The starting design was a 64-residue minibinder that laid two helices and their connecting loop against a nitrogen-fixing NifU domain protein from Candidatus Parvarchaeota. All structures and binding effects described here were computed, not measured.

Target sequence: MEDDKFYELVELYRNPEHYGKLSKYNYSENGYSPSCGDKFSVYLDVENGIVKDASFDGKGCVISTVSLSKLCSFLIGKPLKEIEKMELKDVESLLGIEDISISRVKCATVGLDAVKKVYKEVKGS

Starting binder: SDEDLSPAELDAAIADTESTIEISEELLSEVVPDPRIAFYRDGRRFIRRSKRRLRRLRRLRAAA

Predicted complex (target, then binder):
Amino acid sequence: MEDDKFYELVELYRNPEHYGKLSKYNYSENGYSPSCGDKFSVYLDVENGIVKDASFDGKGCVISTVSLSKLCSFLIGKPLKEIEKMELKDVESLLGIEDISISRVKCATVGLDAVKKVYKEVKGS
Amino acid sequence: SDEDLSPAELDAAIADTESTIEISEELLSEVVPDPRIAFYRDGRRFIRRSKRRLRRLRRLRAAA
């Protein structure tokens, strides 16, 4: 069972779900982690506070890539405001990983931080 | 079976297994390295199996 989850993440890194710029989106933000060298963009189609679609592109480590893919899958169909209180532990739950090493925390949260910036933009508009 | 693979299929399987090991080792390096943690233990087991298969594939390719 844990072998299946480990392999799932390896395959997700190879073929990330929700990878590529959306054809229709109204918000985008960059995510950057200097410690990991990650550089990603996220794209959201937000209508009436609901995430209709989500995607990302860019380059980074395994954790950052799979966390972005899982985060996009999680958000679609949900109120964007749910991002406001999400933290590292929620990302770990999405991945099925018990303890991400301290040196990789910023890699794991790069997507979460970018989507929180989108939420601030949505609130301010 | 690996023994039934053509030389081209062996080359592809070798490349795929090498890639799987590289990605798996990077993923495992990003978590706490504690064998009491299931994800870490299971990842180590997966990598060992993958390395064993890679050695078998390379032997078959050398003999082909």

On the binder's first helix, Ile23 and Leu27 met a hydrophobic patch that included the target's Phe6, Val10 and Val62. The binder's loop ran along the target's Ile97 to Asp99, and its second helix brought Phe39 and Phe46 against Phe6. Each variant was compared with the template, the best design up to that point.

The first change was Glu26 to Asp. The glutamate had rested on the target's Val62 and hydrogen-bonded to its backbone. In silico, affinity declined. Aspartate still touched Val62 but lost the bond, probably because it was one carbon too short.

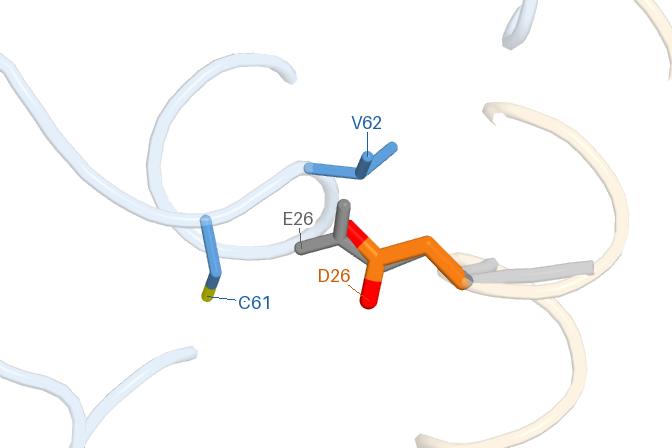
Glu26 to Asp beside the target's Cys61 and Val62, with the old side chain gray, the new one orange and target residues blue. Each close-up shows one of several predicted models, with close polar atoms joined by dashes; the text follows the consensus of the predictions, so the two can differ.

Asp2 to Glu altered a binder loop residue with no steady target contact. The prediction was no difference. Glutamate made no lasting contact either, and kept the same charge.

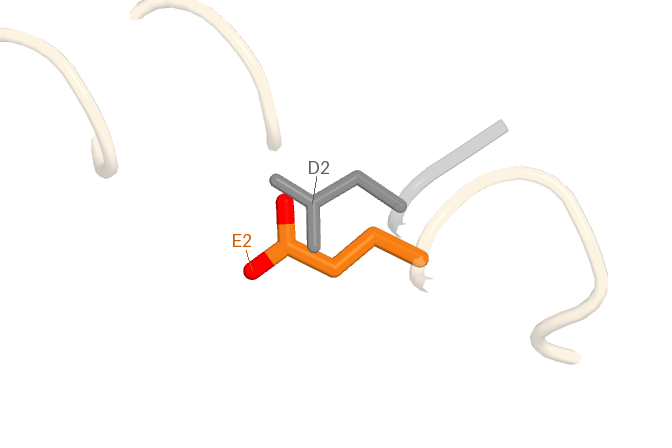
Asp2 to Glu, with no target residue close enough to draw.

Glu30 to Gln came with Arg45 to Ala. Glu30 had touched the target's Cys61, Ile63 and Arg104 and hydrogen-bonded to Ile63 and Ser101, while Arg45 had formed a salt bridge with Asp3. The modelled binder bound about as before. Glutamine kept most of those contacts and alanine made none, suggesting that the bridge was dispensable.

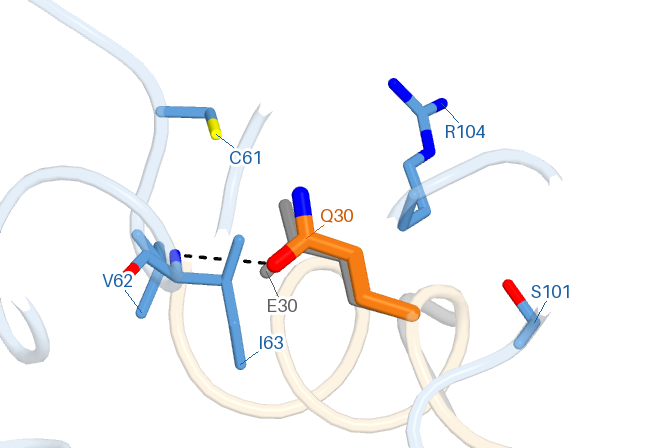
Glu30 to Gln among the target's Cys61, Val62, Ile63, Ser101 and Arg104.

Val31 to Lys replaced a loop residue that had leaned on the target's Ile97. Carrying it, the binder was predicted to be weaker. Lysine found no steady partner, and neighboring Glu30 lost Cys61 and Ile63. A long, charged side chain apparently fitted poorly here.

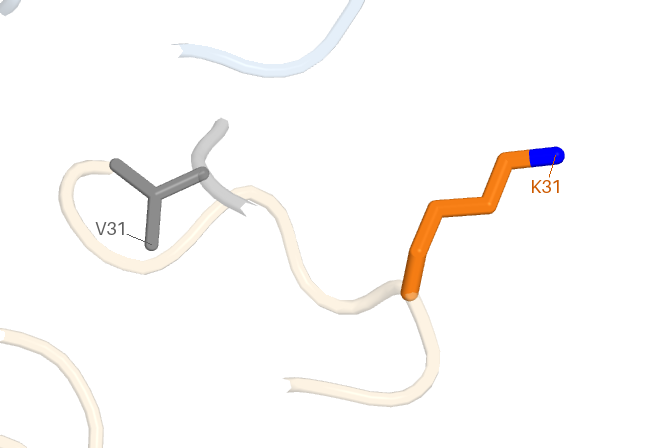
Val31 to Lys, with the old binder laid onto the new pose and no target residue near enough to draw.

Ser19 to Glu replaced a hydrogen-bonding partner of the target's Arg14. This variant was predicted to bind better and became the template. Glutamate only grazed Arg14, so direct contact did not explain the gain, though attraction between opposite charges may have helped.

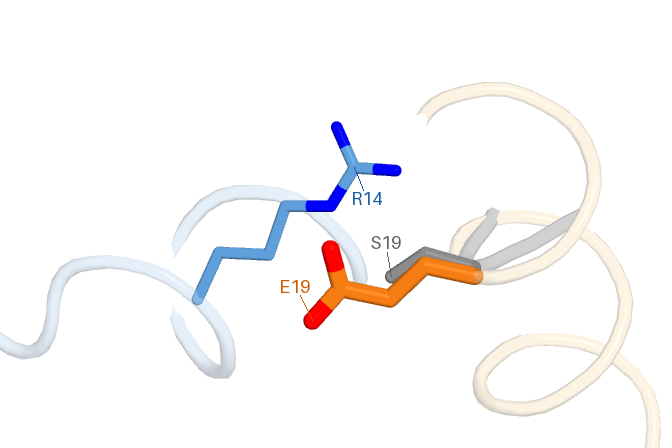
Ser19 to Glu near the target's Arg14.

Asp42 to His altered a second-helix residue lying against the target's Glu2. Binding was expected to persist unchanged. Histidine touched Glu2 and Asp3 and hydrogen-bonded to the Glu2 backbone, but extra contact at this acidic edge seemed to be worth little.

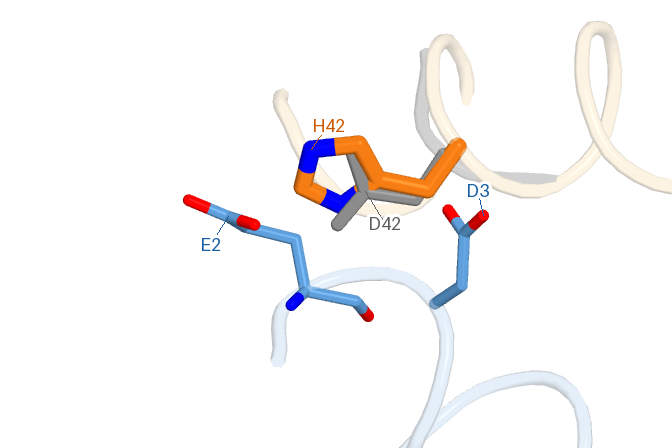
Asp42 to His beside the target's Glu2 and Asp3.

Leu27 to Met was paired with Glu30 to Gln. Leu27 had nestled among the target's Phe6, Leu9, Val62 and Ile63, with Glu30 alongside at Cys61, Ile63, Ser101 and Arg104. Computed affinity fell below the template's. Glutamine preserved the glutamate's contacts, while methionine traded Ile63 for Val10.

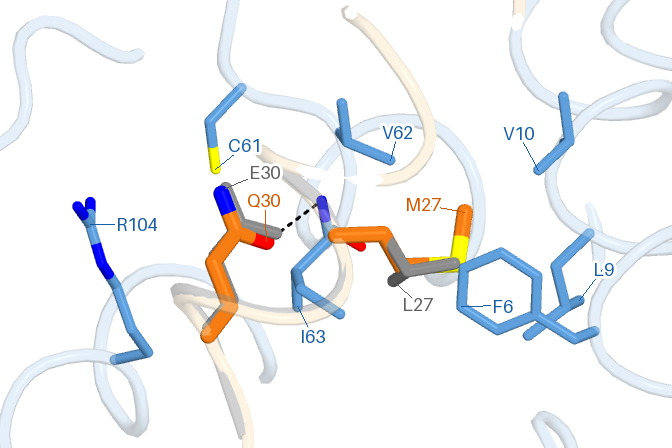
Leu27 to Met and Glu30 to Gln, with the target's Phe6, Leu9, Val10, Cys61, Val62, Ile63 and Arg104.

Glu30 to Gln was then made alone, at the same meeting point of the target's Cys61, Ile63, Ser101 and Arg104. The computed call was no difference. Every contact survived, so the charge seemed unnecessary. This pointed to methionine as the cause of the previous loss, perhaps because branched leucine fitted the patch better.

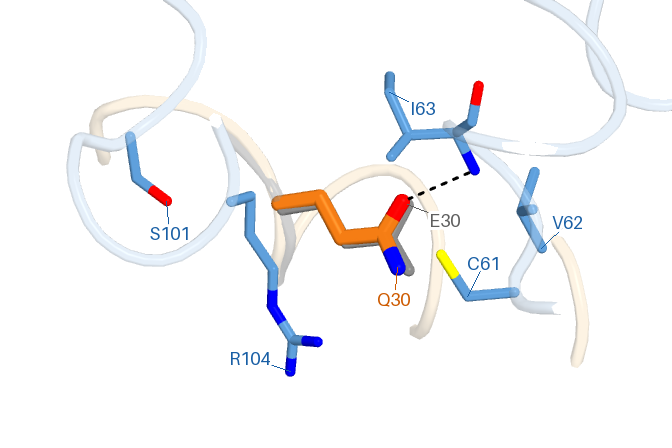
Glu30 to Gln with the target's Cys61, Val62, Ile63, Ser101 and Arg104.

Ile23 to Glu came with Ser24 to Leu. Ile23 had covered the target's Val10, Tyr13, Arg14 and Val62, and Ser24 had touched Phe6. The modelled binder now bound far less readily. Glu23 gained a salt bridge to Arg14 but lost Val62, and Leu24 reached Phe6 and Val10 while the binder's Leu27 and Leu28 came off Phe6. Either charge on a hydrophobic surface or crowding could have been responsible.

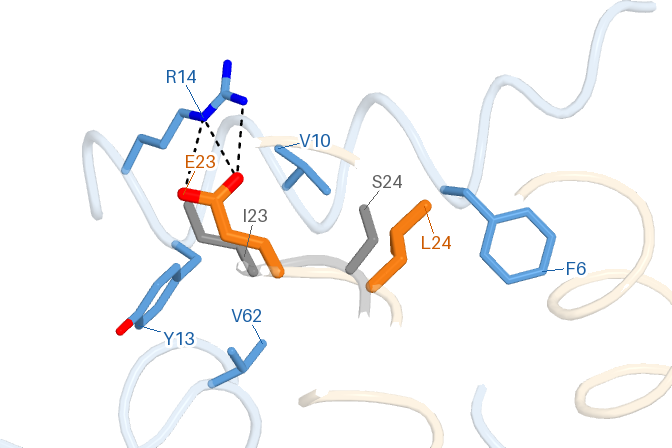
Ile23 to Glu and Ser24 to Leu, with the target's Phe6, Val10, Tyr13, Arg14 and Val62.

Gly43 to Ser added a side chain where the binder had only brushed the target's Phe6. With it, predicted binding was much weaker. Serine pressed against Phe6, while the binder's Leu27, Leu28 and Glu30 lost Ile63, Phe6 and Cys61, respectively. A polar hydroxyl was probably a poor partner for the aromatic ring.

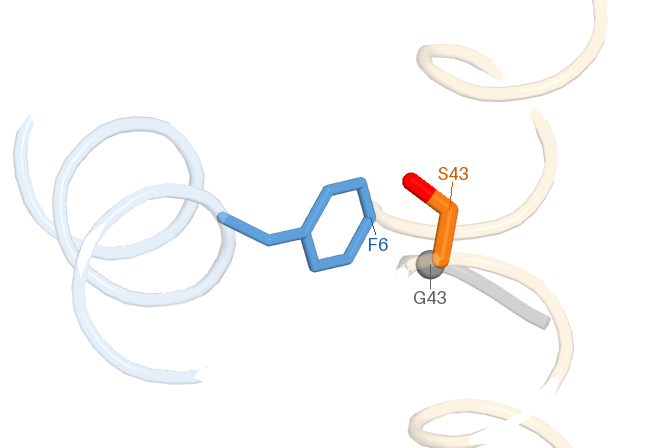
Gly43 to Ser beside the target's Phe6.

Glu30 to Ser shortened the residue touching the target's Cys61, Ile63, Ser101 and Arg104. The variant bound better in the model and became the template. Serine kept the Ser101 hydrogen bonds and still met Ile63 and Arg104, but gave up Cys61 and the bond to Ile63. Lost contacts could hardly explain a gain, though a small side chain may have settled in more easily.

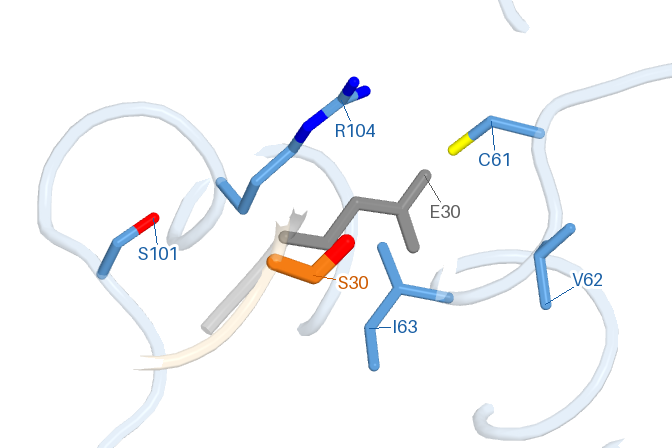
Glu30 to Ser among the target's Cys61, Val62, Ile63, Ser101 and Arg104.

Val31 to Tyr put an aromatic ring where valine had met the target's Ile97. Binding was expected to weaken sharply. Tyrosine lay against Glu98 and Asp99 and hydrogen-bonded to the Glu98 backbone, but the binder's Val32 and Ile37 lost Asp99. The bulky ring probably disrupted the backbone pairing between the two loops.

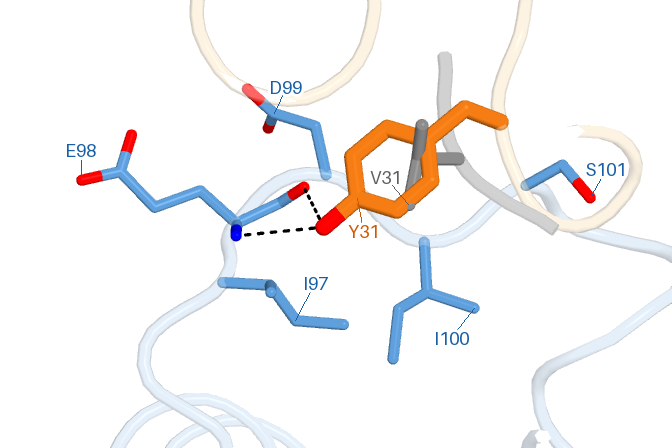
Val31 to Tyr along the target's Ile97, Glu98, Asp99, Ile100 and Ser101.

Ala38 to Glu was combined with Gly43 to Leu. Ala38 had lacked a steady partner, and Gly43 had scarcely reached the target's Phe6. In silico, affinity improved, and this variant became the template. Leucine rested on Phe6, while Glu38 made a backbone hydrogen bond to Glu98 despite their like charges. The binder's Leu27 left Phe6 and Leu9 and regained Ile63. Hydrophobic cover for Phe6 was a plausible benefit, but neither change was tested alone.

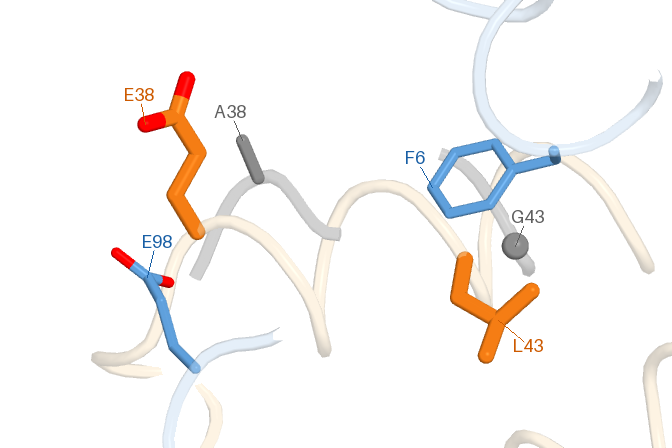
Ala38 to Glu and Gly43 to Leu, with the target's Phe6 and Glu98.

Pro7 to Ala and Arg36 to Glu altered first-helix and loop positions without steady target contacts. The prediction was a tie with the template. Neither new residue engaged the target, which probably explained why even a charge reversal passed unnoticed.

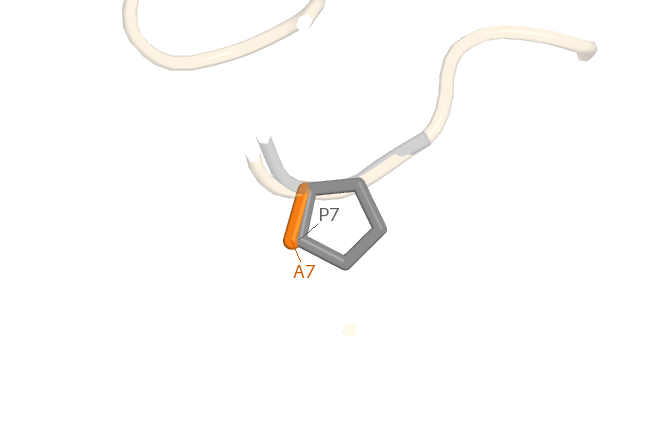
Pro7 to Ala, with no target residue close enough to draw.

Val31 to Arg replaced a valine that now lightly skirted the target's loop from Ile97 to Ser101. The binder was predicted to bind far less readily. Arginine just brushed Ser103, and the binder's Ser30 lost Ile63 and its hydrogen bonds to Ser101. As with lysine and tyrosine, a larger side chain seemed to dislodge its neighbors.

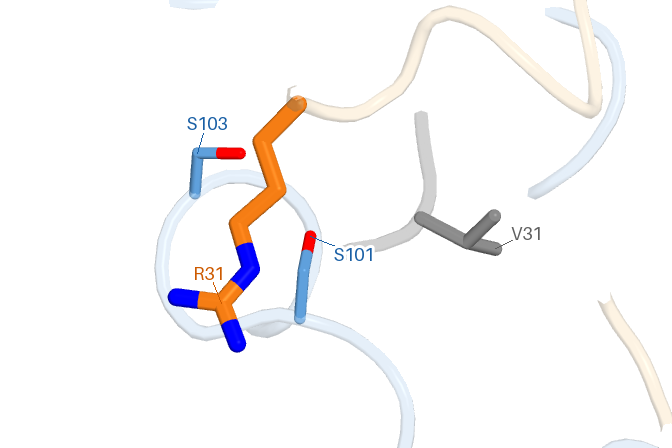
Val31 to Arg near the target's Ser101 and Ser103, with the old binder laid onto the new pose.

Asp34 to Asn removed a charge from a loop residue with no steady target contact. Carrying it, the binder was expected to perform like the template. Asparagine also stayed clear of the target. The binder's Glu38 lost both its bond to Glu98 and that close approach of like charges, with no evident net effect.

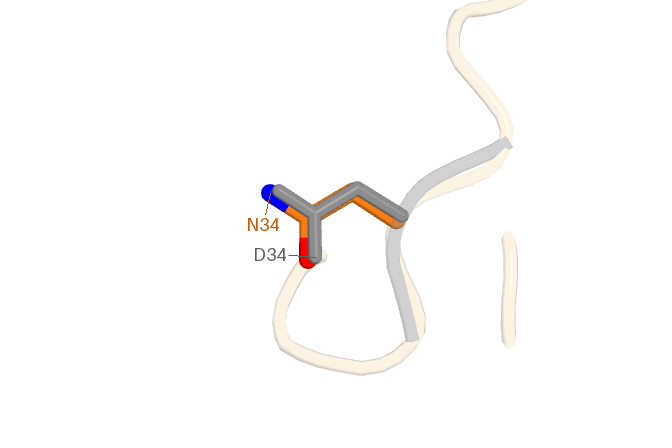
Asp34 to Asn, with no target residue close enough to draw.

The best design overall carried Ser19 to Glu, Glu30 to Ser, Ala38 to Glu and Gly43 to Leu. It was predicted to bind far better than the start, with a confidently modelled interface in which Glu19 formed a salt bridge to the target's Arg14.

Final binder: SDEDLSPAELDAAIADTEETIEISEELLSSVVPDPRIEFYRDLRRFIRRSKRRLRRLRRLRAAA

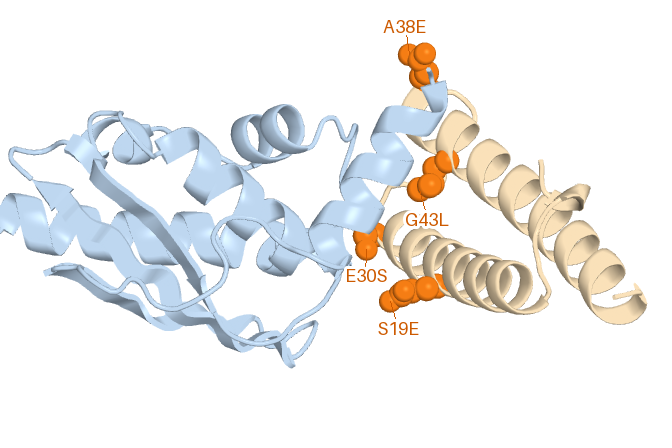
The final complex, with the target pale blue, the binder pale orange and side chains that differ from the start as orange spheres.

Taken together, the predictions favored hydrophobic cover for the target's Phe6, Leu9, Val10, Val62 and Ile63, supplied by the binder's Ile23, Leu27, Phe39, Leu43 and Phe46. They preferred acidic side chains near the target's Arg14, and a glutamate at binder position 26, long enough to reach the Val62 backbone. Along the target's loop, they favored a small serine at binder position 30 and a compact valine at 31, preserving backbone bonds from Ser30 to Ser101 and from Val32 to Asp99. Changes facing the target's acidic Glu2 and Asp3 mattered little. The choices to avoid were long or bulky residues at binder position 31, serine at 43, aspartate at 26, probably methionine at 27, and glutamate at 23 combined with leucine at 24.